Q: Which two proteins are involved?

A: The target is a DUF4144 domain-containing protein from Shewanella: MDNVHWPAIVQLHLHDELIYINTPQAWQDFLITDAIHLVTEDLLIDSSGQSYSFCQQANQHSLTPSGKLTVSQFIPVVQQFAQLQGHCCSSKLMFTSFEQGFAIIDQLD

The binder is a nanobody, which starts as: EVQLVESGGGLVQAGESLRLSCAASGSNVSRKLVGWYRQPPGKQREGVAAIFIDGSTTYAESVKGRFAISKANAKNTVYLQMNSLRPEDTAVYYCKVFGVRDHYWGQGTQVTVSS

Predicted structure:
Amino acid sequence: MDNVHWPAIVQLHLHDELIYINTPQAWQDFLITDAIHLVTEDLLIDSSGQSYSFCQQANQHSLTPSGKLTVSQFIPVVQQFAQLQGHCCSSKLMFTSFEQGFAIIDQLD
Amino acid sequence: EVQLVESGGGLVQAGESLRLSCAASGSNVSRKLVGWYRQPPGKQREGVAAIFIDGSTTYAESVKGRFAISKANAKNTVYLQMNSLRPEDTAVYYCKVFGVRDHYWGQGTQVTVSS
Repeated sequence: MDNVHWPAIVQLHLHDELIYINTPQAWQDFLITDAIHLVTEDLLIDSSGQSYSFCQQANQHSLTPSGKLTVSQFIPVVQQFAQLQGHCCSSKLMFTSFEQGFAIIDQLD
Repeated sequence: EVQLVESGGGLVQAGESLRLSCAASGSNVSRKLVGWYRQPPGKQREGVAAIFIDGSTTYAESVKGRFAISKANAKNTVYLQMNSLRPEDTAVYYCKVFGVRDHYWGQGTQVTVSS
């Protein structure tokens, strides 16, 4: 069982939205109130690039490692979210590490 | 700073309707995921409805067909239209805006549905 590296993002399969989750407690709070918005194809992507899928059993949600993204795979995820937030030049966003990518997301507010 | 003010709650009889409003400042609701939530007496807060940036919506099964979430971007306001209200809909209703770094909650508005 791998520990999730926080902060992390929830990537919504049907939408280009990302939901930023700072801490394990914020994740537990999110599951209590917002799990109704999740589908099995949604992913949690942690700050190391590890992705997790959701497994729902007995009114509980658990995370199962589902792969690791490369930075090149993460770039379009961040670009699409920046576009949704109304930032210009989102297609020119580039970075070379997950740390940089998460810093860009953090600055979009 | 982001502020959310819910309004429109009150006491109504079963079968009646209410429209809740969530007026936002400091955040542009057209660019954010926004949700409505409720906390029934003695129970944990639960999700009711959400509206995504693209305008698509999701609902808790218990409210599908009765509740409708919408937004008025010109007023920076999100609404929850609640029809065919039932006593089990009694709760404090909250809106939540998903900011990027932080998620923001309103202070809540009471809805009481009597039989």

Numbering is sequential along each chain, not by an antibody scheme. Every structure and effect described here is computed, and none has been confirmed by experiment.

Q: Where does the nanobody sit?

A: It spans target strands carrying Leu12, Glu17 and Ile19, and helices carrying Phe30, Asp34, His37, Leu84 and Gln85, and reaches Asp106 and Asp109 at the chain's end. All three of its binding loops, the CDRs, take part, along with some framework. Each variant is compared with the reference, the best design so far, initially the starting sequence.

Q: What happens with aspartate 102 to leucine, in CDR3?

A: Computed binding stays about level. The aspartate has no lasting contact with the target, and leucine only grazes target Asn22, so the added hydrophobic surface probably has little to cover.

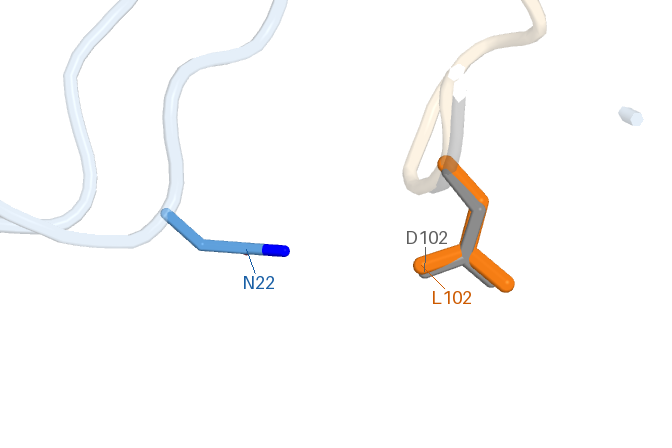
Aspartate 102 to leucine near target Asn22, with the old side chain gray, the new one orange and target residues blue. Here and below, any dashes link polar atoms that lie close in one sampled model; only those that persist from model to model count as bonds in the text.

Q: And aspartate 54 to tyrosine, in CDR2?

A: The prediction hardly moves. Aspartate brushes target His15 and Glu17, whereas tyrosine rests against target Leu84. The binder's Ile53 loses its own contact with that leucine, so this may be just an exchange. The reference stays.

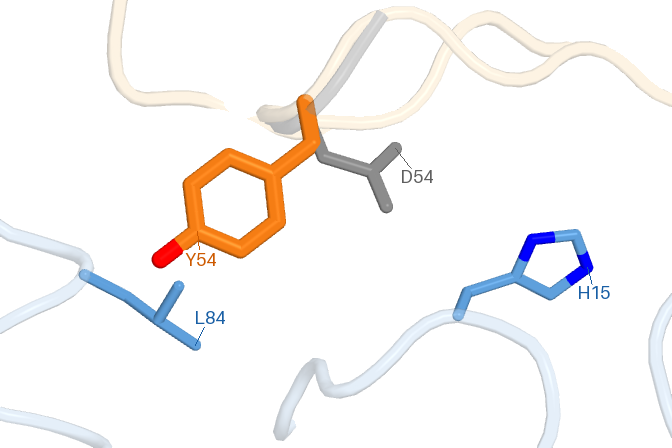
Aspartate 54 to tyrosine, with target His15 and Leu84.

Q: What about combining arginine 31 to asparagine, valine 100 to tyrosine and aspartate 102 to phenylalanine?

A: The variant is a draw in the prediction. In CDR1, Asn31 gives up the arginine's hydrogen bonds to target Leu84 and Gln85. Tyr100 gains one to Gln85 but leaves target Ile105, and Phe102 merely skims target Asp109. Gains and losses may cancel, and none of these mutations is kept.

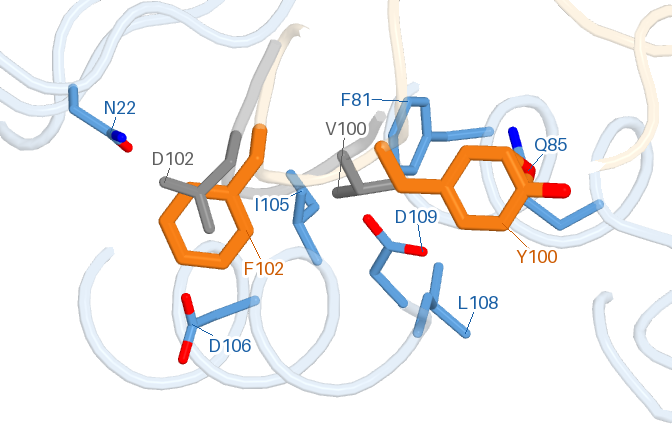
Valine 100 to tyrosine and aspartate 102 to phenylalanine, with target Asn22, Phe81, Gln85, Ile105 and Asp109.

Q: How does valine 100 to methionine fare?

A: It is predicted to bind worse. Valine nestles among target Phe81, Ile105, Leu108 and Asp109, and methionine trades Ile105 for Gln85. A compact side chain may fit more easily than a flexible one, but tyrosine makes the same trade in the level variant before, so contacts alone don't explain the drop.

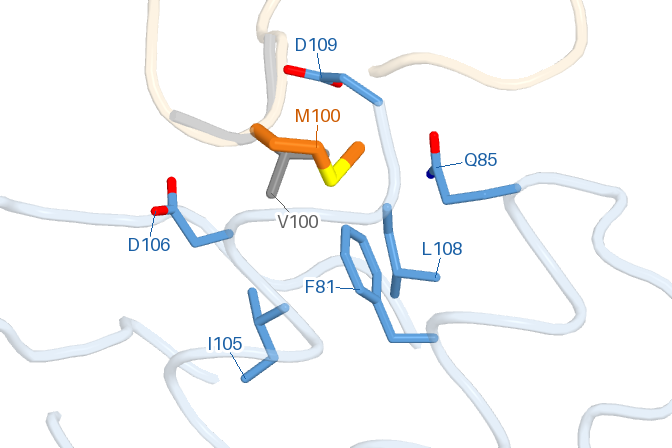
Valine 100 to methionine, with target Phe81, Gln85, Ile105 and Leu108.

Q: Suppose we take leucine 33 to alanine, phenylalanine 52 to aspartate and serine 56 to arginine?

A: The modelled interface deteriorates sharply, and the nanobody can no longer be placed reliably. In the reference, Leu33 lies against target Ile19, Phe52 covers target Leu12, His15 and Glu17, and Ser56 just reaches His15. Lost hydrophobic contact is a plausible cause, though this variant cannot say which mutation matters.

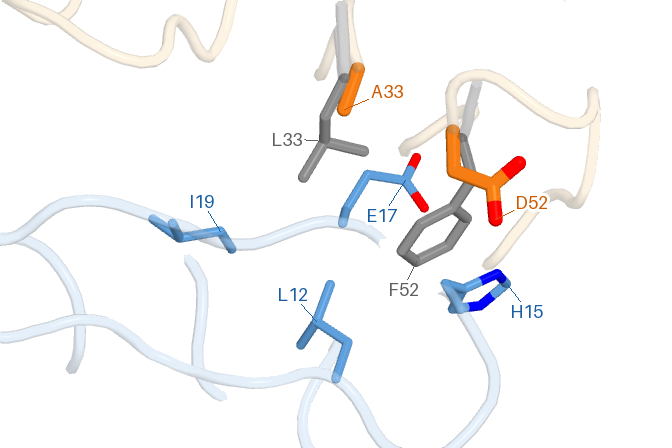
Phenylalanine 52 to aspartate and leucine 33 to alanine, laid onto the reference's pose, with target Leu12, His15, Glu17 and Ile19.

Q: What does phenylalanine 52 to aspartate do alone?

A: Computed binding falls steeply, again without a trustworthy placement, so this CDR2 mutation is enough by itself. It removes the ring covering target Leu12 and His15 and would put a negative charge near target Glu17. Both probably hurt.

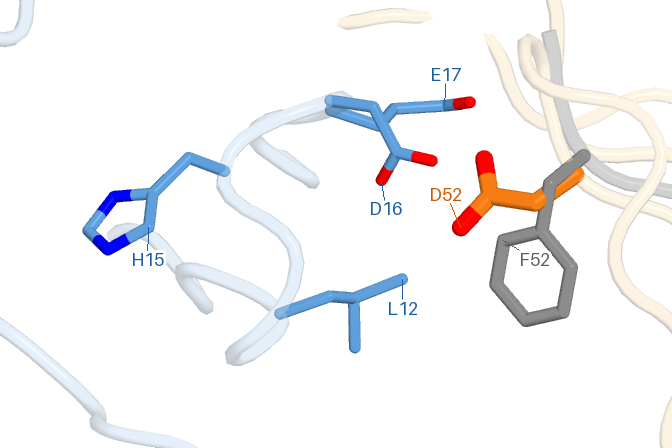
Phenylalanine 52 to aspartate, with target Leu12, His15, Asp16 and Glu17.

Q: And phenylalanine 98 to glutamate, in CDR3?

A: That comes out far behind in the prediction, with the arrangement of the complex left uncertain. The phenylalanine sits against target Ile19, Phe30 and Asp34. A carboxylate is likely a poor match for both the hydrophobic pair and the acid.

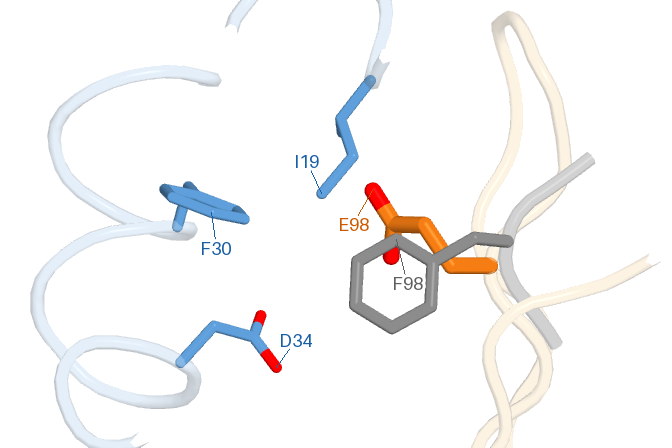
Phenylalanine 98 to glutamate, with target Ile19, Phe30 and Asp34.

Q: What comes of threonine 58 to serine, in CDR2?

A: The modelled interface improves. Both residues hydrogen-bond to target His37, but serine also settles against it. Shedding the methyl group may allow a closer fit while preserving the hydroxyl. This variant becomes the reference.

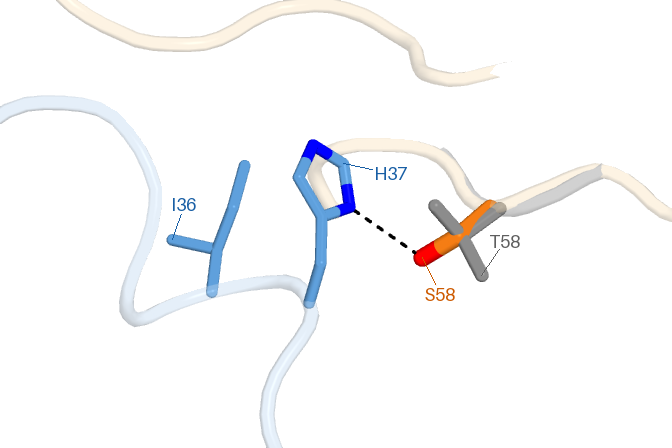
Threonine 58 to serine, with target Ile36 and His37.

Q: How about glycine 99 to asparagine, in CDR3?

A: It is predicted to boost binding. Glycine scarcely reaches target Asp109, whereas asparagine lies against it. That extra polar surface seems to outweigh the loss of a hydrogen bond between binder Ser56 and target His15. Asn99 joins Ser58 in the reference.

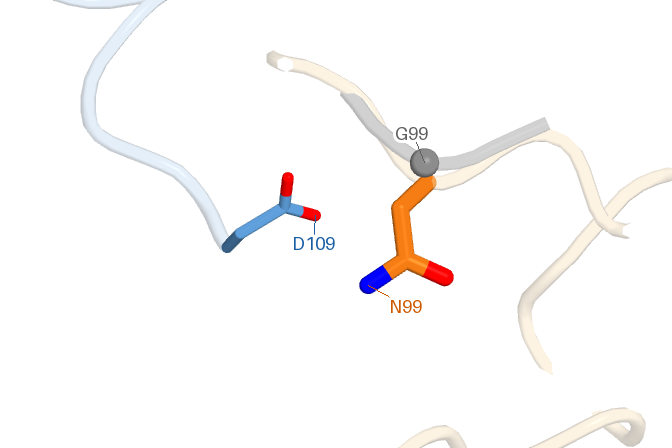
Glycine 99 to asparagine, with target Asp109.

Q: What follows from aspartate 54 to arginine?

A: Predicted binding is essentially unchanged, and the reference stands. The aspartate's hydrogen bond to target His15 gives way to arginine contact with target Leu84. Binder Ser56 regains its bond to His15, while binder Arg31 loses one to the Leu84 backbone. These shifts may balance out.

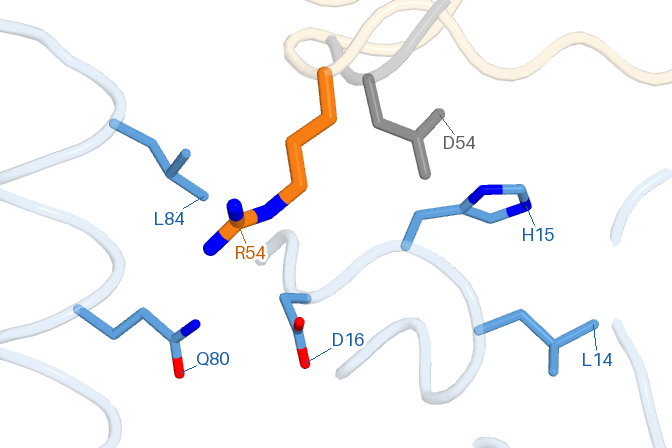
Aspartate 54 to arginine, with target His15, Asp16 and Leu84.

Q: What about arginine 31 to histidine, serine 58 to glycine and aspartate 102 to glycine together?

A: Computed binding goes down. His31 reproduces the arginine's contacts with target Leu84, Gln85 and Gly86, and position 102 remains unengaged. Gly58 has no hydroxyl for target His37, which makes it a suspect. However, binder Asp54 and Arg101 also lose contacts, and the mutations are not separated.

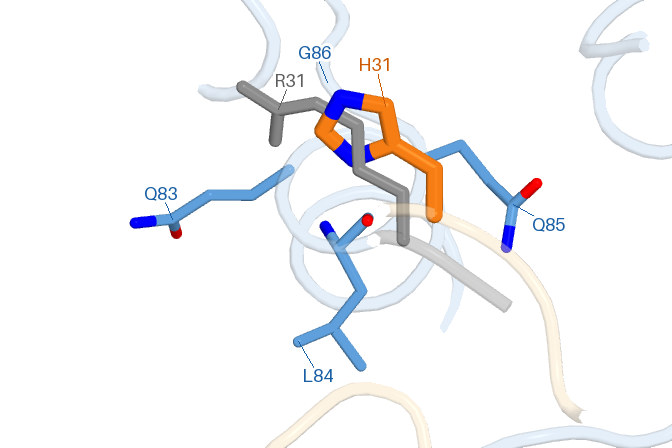
Arginine 31 to histidine, with target Leu84, Gln85 and Gly86.

Q: And leucine 33 to isoleucine, aspartate 54 to arginine and arginine 101 to lysine?

A: This variant comes out ahead in the prediction and becomes the reference. Ile33 still meets target Ile19, and Lys101 preserves the salt bridge to target Asp106. Arg54 now forms a salt bridge with target Asp16, hydrogen-bonds to the backbone from His15 to Glu17, and leans on Leu84. A positive charge should suit that acidic stretch, but Arg54 alone gave no predicted gain, so the credit stays with the combination.

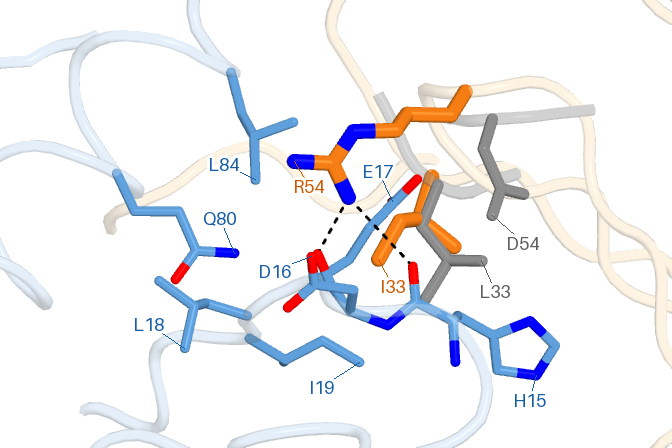
Aspartate 54 to arginine and leucine 33 to isoleucine, with target His15, Asp16, Glu17, Ile19 and Leu84.

Q: What results from phenylalanine 52 to glutamine, serine 56 to tyrosine and phenylalanine 98 to arginine?

A: The variant is predicted to bind much worse. Gln52 and Tyr56 both lose touch with target His15. Arg98 gains a salt bridge to target Asp34 but leaves Phe30, and the binder's framework loosens its hold on target Ile32 and Thr33. The new charge pair apparently cannot make up for the combined losses.

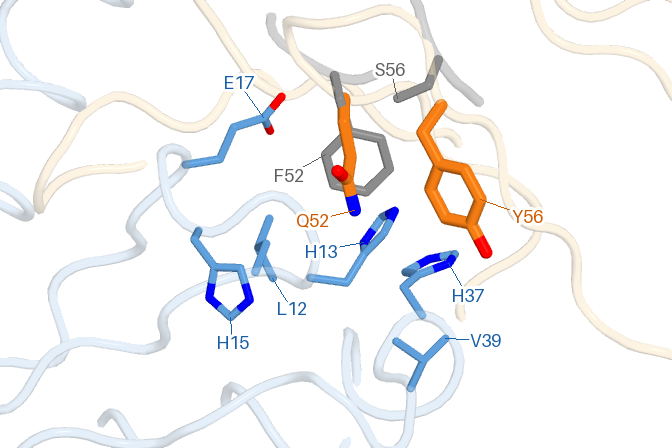
Phenylalanine 52 to glutamine and serine 56 to tyrosine, with target Leu12, His15, Glu17 and His37.

Q: Does lysine 32 to arginine, in CDR1, change anything?

A: Computed binding holds roughly steady, so lysine stays. Arginine keeps the hydrogen bond to target Gln85 and adds a salt bridge to target Asp109. Lysine makes that same bridge in the starting design, which suggests the two are largely interchangeable here.

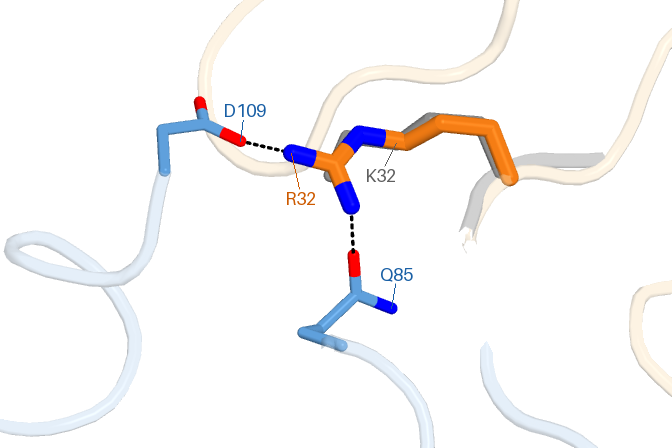
Lysine 32 to arginine, with target Gln85 and Asp109.

Q: And phenylalanine 98 to tryptophan?

A: It is predicted to diminish binding. Tryptophan still meets target Ile19 and Phe30 and also reaches Asp34. Elsewhere, binder Lys32, Arg54 and His103 lose hydrogen bonds to target Gln85, Asp16 and Tyr20, respectively. The larger ring may nudge the surrounding loops out of position.

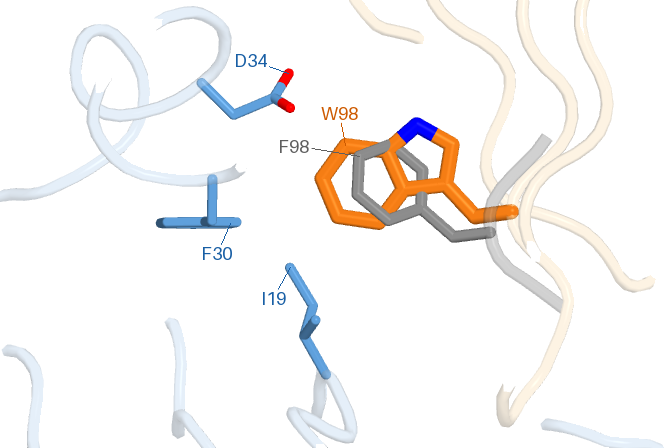
Phenylalanine 98 to tryptophan, with target Ile19, Phe30 and Asp34.

Q: How does phenylalanine 52 to isoleucine do?

A: The modelled interface deteriorates badly. Isoleucine touches target His15 and Glu17 but falls short of Leu12, while binder Arg54 and Ser56 lose hydrogen bonds to target Asp16 and His15. Hydrophobicity alone seems insufficient, and the ring's reach and flat shape probably matter.

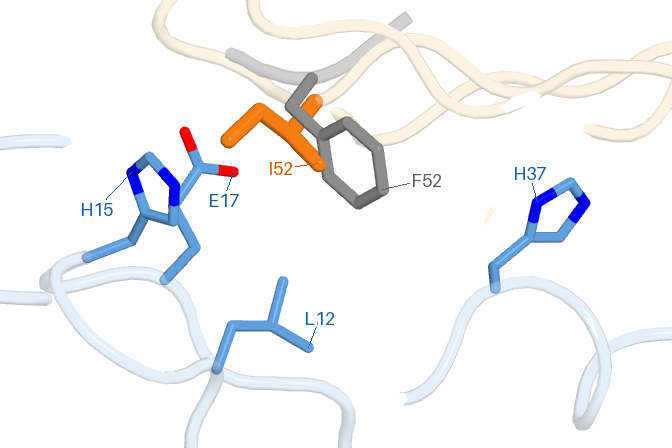
Phenylalanine 52 to isoleucine, with target Leu12, His15 and Glu17.

Q: What about phenylalanine 52 to lysine, serine 56 to glutamine and lysine 101 to leucine?

A: Computed binding drops heavily, and no dependable docking arrangement emerges. The variant removes the ring over target Leu12, the serine that bonds to target His15 and the charge that pairs with target Asp106. Losing Phe52 could suffice, judging by its single mutations, so the effects of the other two remain unknown.

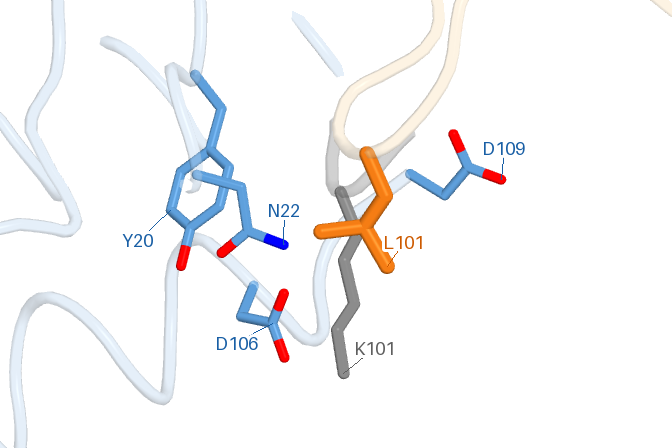
Lysine 101 to leucine, with target Tyr20, Asn22, Asp106 and Asp109.

Q: What if only lysine 101 to arginine is made, restoring the starting residue?

A: The prediction is a near tie, and lysine remains. Either side chain forms a salt bridge with target Asp106, and the backbone still hydrogen-bonds to target Asp109. This suggests that the earlier combined gain owes little to Lys101 and more to Ile33, perhaps together with Arg54.

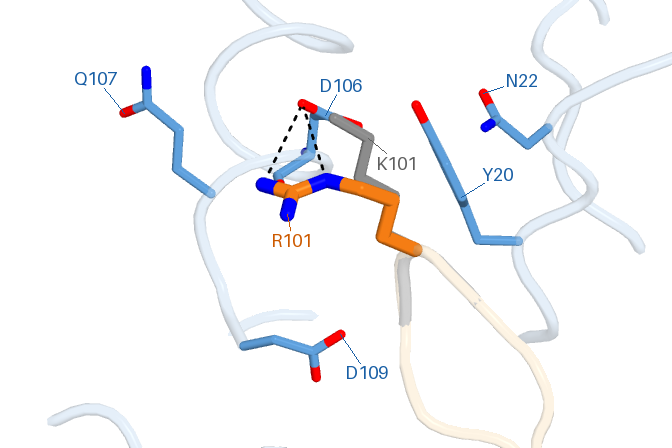
Lysine 101 to arginine, with target Asp106 and Asp109.

Q: And alanine 50 to aspartate, in CDR2?

A: It finishes far behind in the prediction. The small alanine fits against target His37, whereas aspartate brings a negative charge close to target Asp34. Repulsion is the likely cause, especially as Asp34 already partners binder Tyr37 and Lys96.

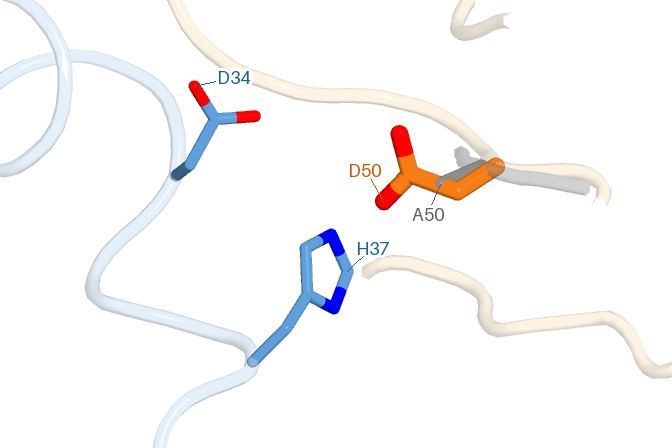
Alanine 50 to aspartate, with target Asp34 and His37.

Q: Which design is best overall?

A: It carries leucine 33 to isoleucine, aspartate 54 to arginine, threonine 58 to serine, glycine 99 to asparagine and arginine 101 to lysine. It is predicted to bind far better than the start, with a confidently modelled interface, although Asn99's contact with target Asp109 is no longer evident.

Its sequence is: EVQLVESGGGLVQAGESLRLSCAASGSNVSRKIVGWYRQPPGKQREGVAAIFIRGSTSYAESVKGRFAISKANAKNTVYLQMNSLRPEDTAVYYCKVFNVKDHYWGQGTQVTVSS

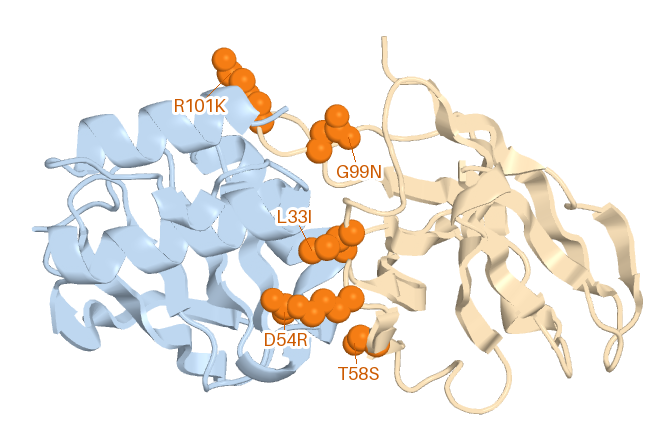
The whole final complex, with the target pale blue, the binder pale orange and side chains that differ from the start as orange spheres.

Q: So what does this target want from a binder?

A: The predictions favor phenylalanine at binder position 52, over target Leu12, His15 and Glu17, and at 98, against target Ile19 and Phe30. Around these rings they favor small or compact residues: alanine at 50 and serine at 58 beside target His37, and valine over methionine at 100, beside target Phe81 and Ile105. Asparagine is preferred to glycine at 99.

The target's acids pair with positive side chains in the models: Asp34 with binder Lys96, Asp106 with lysine or arginine at 101, and Asp16 with binder Arg54. That arginine is favored only in a combination that includes isoleucine at 33, against target Ile19. Position 102 appears to offer little.

The predictions argue against replacing either phenylalanine, even with another hydrophobic residue, and most strongly against negative charge at 50, 52 or 98, where it would face target Asp34 or Glu17.